The target is PTS glucose transporter subunit IIA from Erysipelotrichales, or possibly one domain of it.

Target sequence: MFKFLKNKSKKKILAPSEGYLMDLKSSKDELFSQKTLGDGFYIKMSDDKVYSPINGVVVSVFPTNHAFCIKGHNGEEIMVHIGVDTNLLNNGVIESKFKKGDEISEGDLLAEINLEEFKRLRIDAEVYVFILNNLEIDKDYRNDKSYVYDGDCILEMKE

Starting minibinder sequence: MSAEEYFLNMLRIDLEYRRKKLREKLEAGVSPEEPKTKKFIEFLEVMGEFFEENVREYERKQQ

Backbone model:
């Protein structure tokens, strides 16, 4: 069996949720829209589940589970950020089983959000993916379609 | 820059930005006792300690 190193030998960044794929410049958060954290994309989520966009190791989990840093096995370093204005979150609004140091595979359920609490707090259900370490993009699918499913390939990074 | 250095830098930038937004809110006259603002202050205290802990871990590894 291919030890499935195909995922290790390809630097793919997958959609972490189903929904509408958006350009970062459309974000209402100035830090995000100006790409201060790096290039990337976000999704206006159609579902309450967030899946890992890469294979790797969880480097950090922010205190309310609103952001995760994942170091990919192929050199990618990404942040998955759930929502904007997430400083208003209580514990339990975003749930995750992953902790610092855990291995994670692309498509693993990274987090689940409580959509009713997001609505009550007036936080848009959006998930951001930022590429932290300035890898060059080899193939860019961000303009191919406006609606995506979790696991769709959005970017391929150069080796 | 190492993976840990990138992570710490991104944490620092995020925290500085959020602190700036809080300061702007208070300068605009919002009470620090307003419930959402109080929660934001508490959150930033937690994030600050989170950042400092990660810095200390990084510095220990450099020894």
């Amino acid at each position: 069996m291919f030890k499935f190193l195909k995922n290790k030998s390809k630097k793919k960044i997958l959609a972490p949720s189903e929904g509408y794929l958006m350009d970062l410049k459309s974000s209402k958060d100035e830090l995000f829209s100006q790409k201060t954290l790096g290039d990337g994309f976000y999704i206006k989520m159609s579902d309450d589940k967030v899946y890992s966009p890469i294979n790797g190791v969880v480097v950090s989990v922010f205190p309310t589970n609103h952001a995760f840093c994942i170091k990919g096995h192929n050199g990618e370093e990404i942040m998955v950020h759930i929502g904007v204005d997430t400083n208003l979150l209580n514990n339990g609004v975003i749930e995750s089983k992953f902790k610092k140091g855990d291995e994670i595979s692309e498509g693993d359920l990274l987090a689940e959000i409580n959509l009713e609490e997001f609505k009550r707090l007036r936080i848009d259900a959006e998930v951001y993916v930022f590429i932290l370490n300035n890898l060059e993009i080899d193939k860019d699918y961000r303009n191919d379609k406006s609606y995506v499913y979790d696991g769709d390939c959005i970017l391929e990074m150069k080796e | 820059m190492s993976a840990e250095e990138y992570f710490l830098n991104m944490l620092r930038i995020d925290l500085e930005y959020r602190r700036k937004k809080l300061r702007e809110k208070l300068e605009a006259g919002v009470s620090p006792e307003e419930p959402k603002t109080k929660k934001f202050i508490e959150f930033l205290e937690v994030m600050g300690e989170f950042f400092e802990e990660n810095v200390r871990e990084y510095e220990r590894k450099q020894q």

Every complex described here is a model, and every binding outcome is a prediction rather than a measurement.

What do the binder mutations A3->R, Y6->N and K39->T do together? In helix 1, A3 touches the target's K71 and E77, and Y6 its N133. In helix 2, K39 touches the target's L88 and hydrogen bonds to its N90.

Predicted binding is improved, and this mutant becomes the current lead. R3 meets the target's E77 but lies near the like charge of K71, N6 has no lasting contact, and T39 stays against L88. The binder's M10 also reaches the target's M79. No single mutation can be credited.

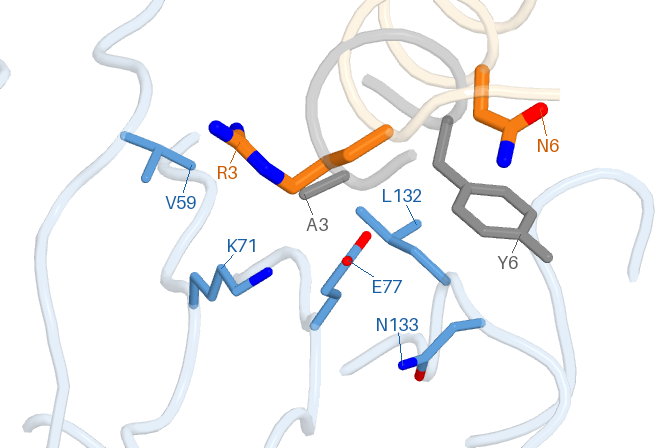
A3->R and Y6->N near the target's K71, E77 and N133, with old side chains gray, new ones orange and target residues blue. Here and below, any dashes link polar atoms that lie close in one sampled model; the text goes by what most predictions agree on, which may be fewer bonds.

How does the current lead respond to F7->Y, L11->F and M47->W? All three original residues touch the target's F62, with F7 also meeting its S60 and C69, and M47 its P63.

The mutant is predicted to weaken binding greatly, and no reliable bound arrangement emerges. Three larger side chains may overcrowd the surface around the target's F62.

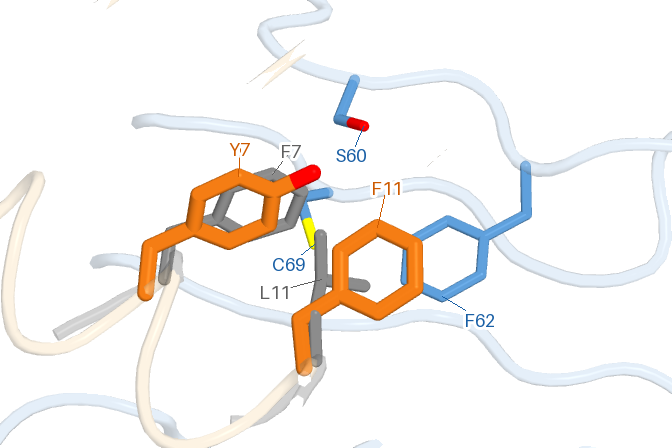
F7->Y and L11->F, laid onto the earlier pose, with the target's S60, F62 and C69.

What follows from F40->Y, F43->I and E57->M in helix 2? The binder's F40 and F43 lie against the target's N87, F43 also meets its H66, and E57 forms a salt bridge with its K100.

These mutations are expected to hurt badly, and the binder's placement becomes uncertain. Methionine cannot keep the salt bridge, and branched isoleucine may fit poorly where a flat ring sat, but their effects cannot be separated.

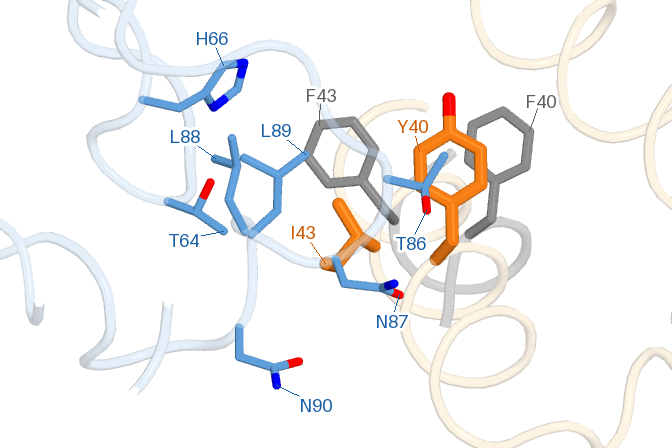
F43->I and F40->Y near the target's H66, T86 and N87.

What about M10->W alone? This helix 1 methionine rests against the target's L37 and M79.

Predicted binding is greatly improved, making this the current lead. W10 keeps both partners and adds the target's F62, H81, F130 and L132. Its broad ring probably fills a largely hydrophobic pocket that methionine only partly occupies. The binder's N6 now hydrogen bonds to the target's E77, I13 reaches L37, and R3 no longer sits near K71.

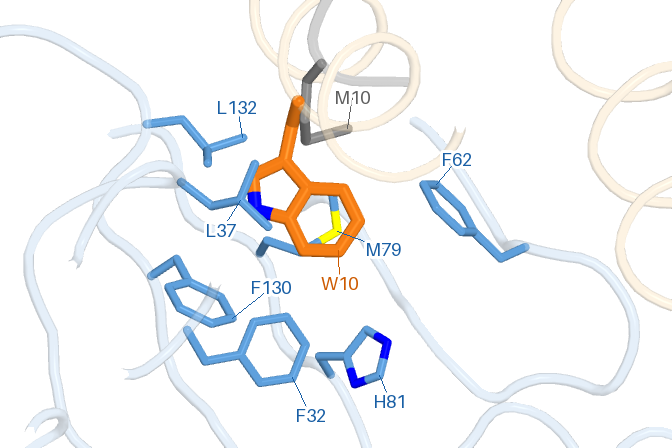
M10->W among the target's L37, F62, M79, H81, F130 and L132.

How do F7->N, F43->M and F50->Y fare? The binder's F7 touches the target's S60 and C69, F43 its H66, T86 and L89, and F50 its F62 and P63.

They are expected to reduce affinity sharply, and modelling finds no convincing pose. Losing two aromatic rings and adding a hydroxyl to a third plausibly erodes the nonpolar interface.

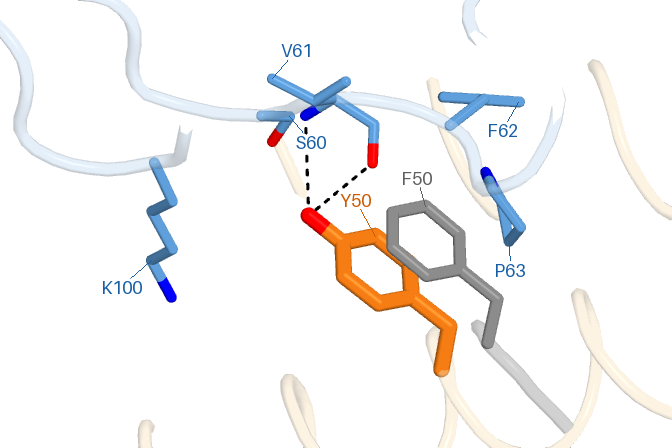
F50->Y near the target's F62 and P63.

Does K21->Y matter, given that this helix 1 lysine has no persistent target contact?

Predicted binding is greatly reduced. Y21 makes no persistent contact either, and the binder's N6 loses touch with the target's L132. The contacts do not explain so large an effect.

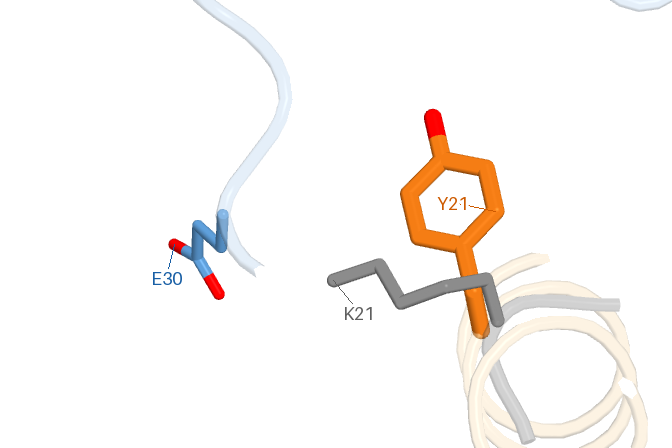
K21->Y with the target's E30.

What happens with R3->A, which restores the starting residue? In the current lead, the binder's R3 holds no stable contact with the target.

The mutation is predicted to strengthen binding and is carried forward. A3 nestles against the target's K71 and E77, while W10 gains a hydrogen bond to the backbone of the target's L37. A small, uncharged side chain probably sits more easily beside that lysine. This suggests the earlier three-mutation gain came despite the arginine.

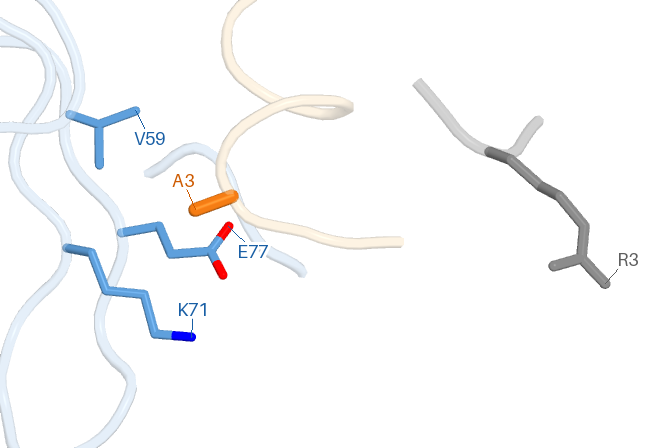
R3->A near the target's V59, K71 and E77, with the old binder laid onto the new pose.

What is the effect of N6->Y, D14->Y and M47->Q? The binder's N6 hydrogen bonds to the target's E77, D14 lies against its L31 and L37, and M47 covers its F62, P63 and H66.

This mutant is expected to hurt considerably. Y6 moves to the target's L132 and N133, and Y14 hydrogen bonds to H81, but Q47 only grazes methionine's partners and W10 loses its backbone hydrogen bond. A polar residue over a nonpolar patch and extra bulk beside W10 may both contribute.

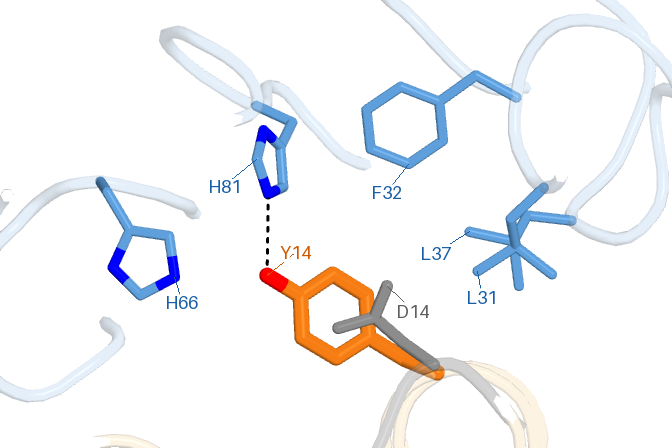
D14->Y near the target's L31, L37 and H81.

Where do K36->E, T39->K and F40->L lead? In the binder's helix 2, K36 has no regular partner, while T39 and F40 touch the target's N87.

Predicted binding is essentially unchanged, so the current lead stays. L40 keeps the contact, and E36 and K39 merely brush the target's loop around N87 and L88. This edge of the interface seems tolerant.

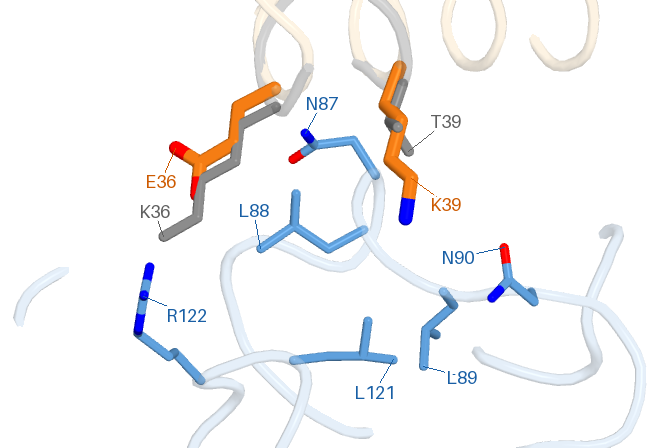
T39->K and K36->E near the target's N87, L88 and N90.

What does K20->R do at a helix 1 position with no sustained target contact?

It is expected neither to help nor to hurt, and is not kept. The binder's R20 preserves the charge and likewise finds no partner.

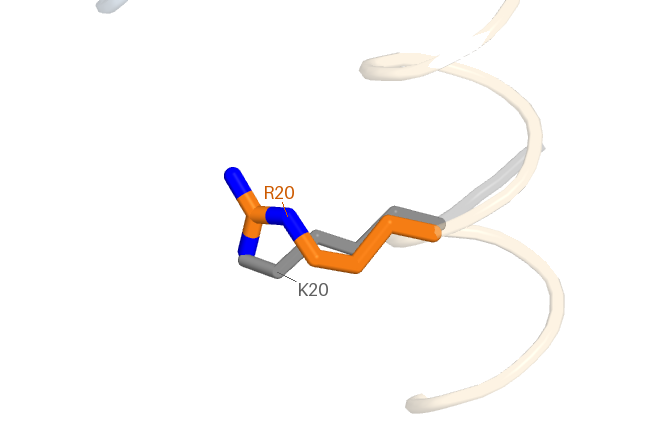
K20->R, with no target residue close enough to be drawn.

How about Y17->F, K36->R and F40->L? The binder's Y17 leans on the target's L31 and F40 on its N87, while K36 has no settled contact.

Predicted binding stays about level, and the current lead stands. F17 touches the target's E30 and L31, L40 retains N87, and R36 skims it. The binder's K21 gains a salt bridge to the target's E30, while D14 loses L37. The tyrosine hydroxyl appears dispensable.

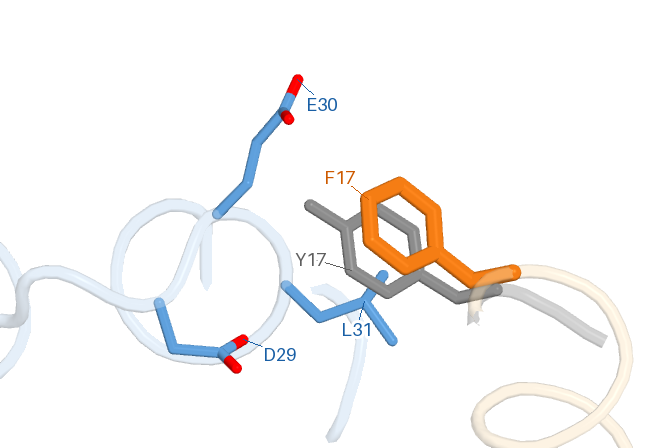
Y17->F beside the target's D29, E30 and L31.

What comes of A3->H, F7->W and R18->L in helix 1? The binder's A3 touches the target's K71 and E77, F7 its S60, F62 and C69, and R18 forms a salt bridge with its D29.

The combination is predicted to weaken binding severely, with no dependable pose. It enlarges two residues that may have little spare room and removes a charge pair, so any of the three could be responsible.

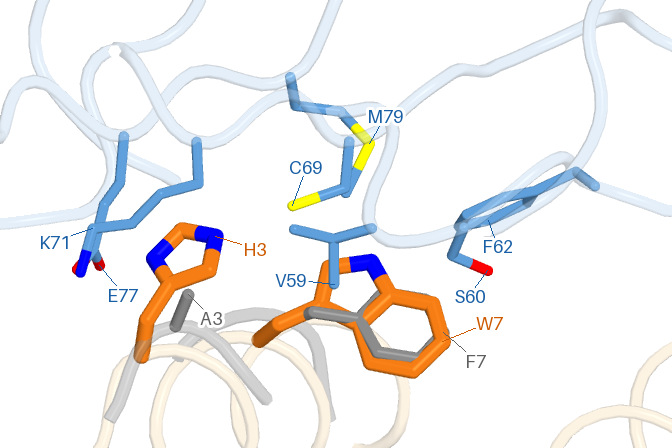
F7->W and A3->H, laid onto the earlier pose, near the target's F62, C69, K71 and E77.

Does T39->F make a difference where the binder's threonine meets the target's N87?

Predicted binding is about the same, and the mutation is left behind. F39 touches only that same residue, so the larger ring apparently finds no pocket to fill.

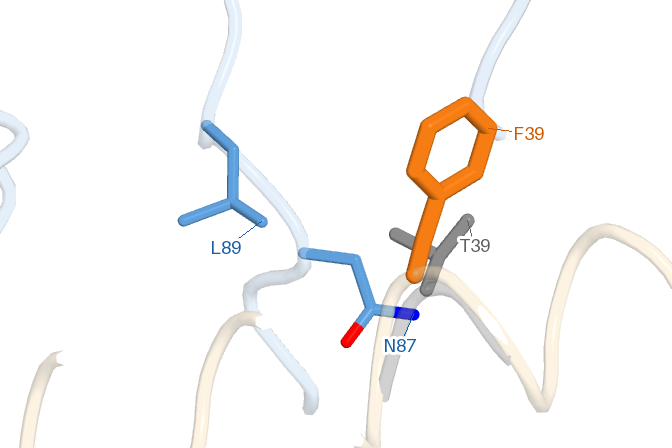
T39->F beside the target's N87 and L89.

What results from F7->Y, R18->S and F43->R? The binder's F7 sits against the target's S60, F62 and C69, R18 pairs with its D29, and F43 contacts its H66, T86 and L89.

A large reduction in affinity is expected, and the model cannot place the binder with confidence. Likely costs include the lost salt bridge and polar or charged groups at nonpolar positions. Every mutant altering F7 or F43 fares poorly in the predictions, though neither is ever changed alone.

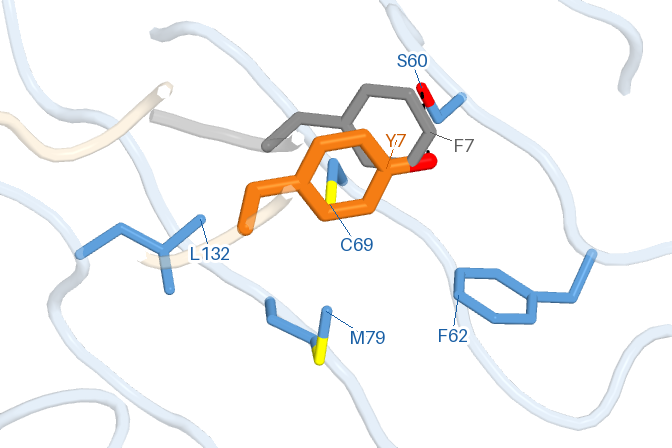
F7->Y near the target's S60, F62, C69 and M79.

What does K36->Q bring, replacing a binder lysine that lacks a consistent target partner?

It leaves predicted binding much as it was and is not adopted. Q36 makes only glancing contact with the target's N87 and R122, probably too little to matter.

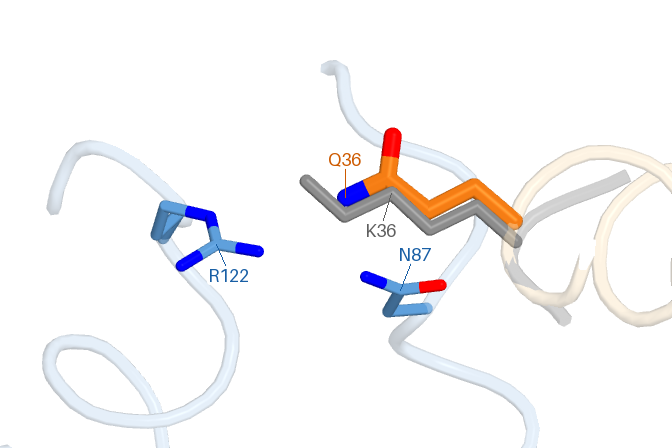
K36->Q near the target's N87 and R122.

How does F40->S play out, given that the binder's phenylalanine rests against the target's N87?

Predicted binding is effectively unchanged, and the current lead remains. S40 hydrogen bonds to the target's N87, which may offset the lost ring contact.

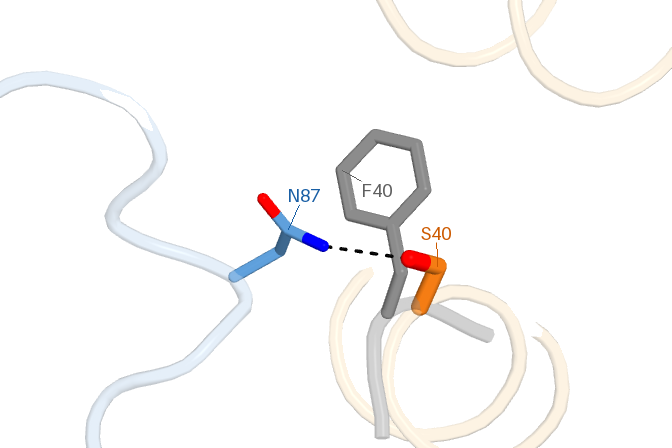
F40->S beside the target's N87.

The best design overall is the one produced by R3->A. It differs from the start by Y6->N, M10->W and K39->T, has a confidently modelled interface, and is predicted to bind far more strongly.

Final sequence: MSAEENFLNWLRIDLEYRRKKLREKLEAGVSPEEPKTKTFIEFLEVMGEFFEENVREYERKQQ

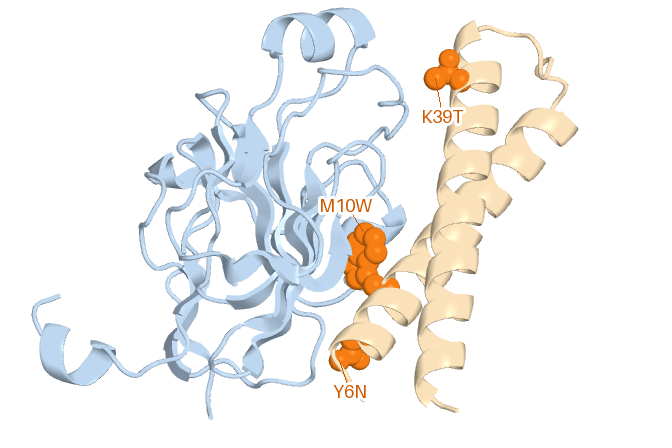
The whole final complex, with the target pale blue, the binder pale orange and side chains that differ from the start as orange spheres.

Above all, the predictions favor tryptophan at binder position 10, filling the pocket lined by the target's L37, F62, M79, H81, F130 and L132. They also favor small, uncharged alanine at binder position 3, beside the target's K71 and E77.

Evidence from combined mutations supports keeping the binder's nonpolar F7, L11, M47 and F50 around the target's F62 and P63, and F43 against its H66, T86 and L89. The same caveat applies to the polar links from the binder's N6, R18 and E57 to the target's E77, D29 and K100.

Binder positions 36, 39 and 40 accept varied side chains with no predicted gain, while position 17 tolerates phenylalanine and position 20 arginine. The predictions argue against arginine at binder position 3, tyrosine at 21, and combinations that crowd the nonpolar core or make it more polar.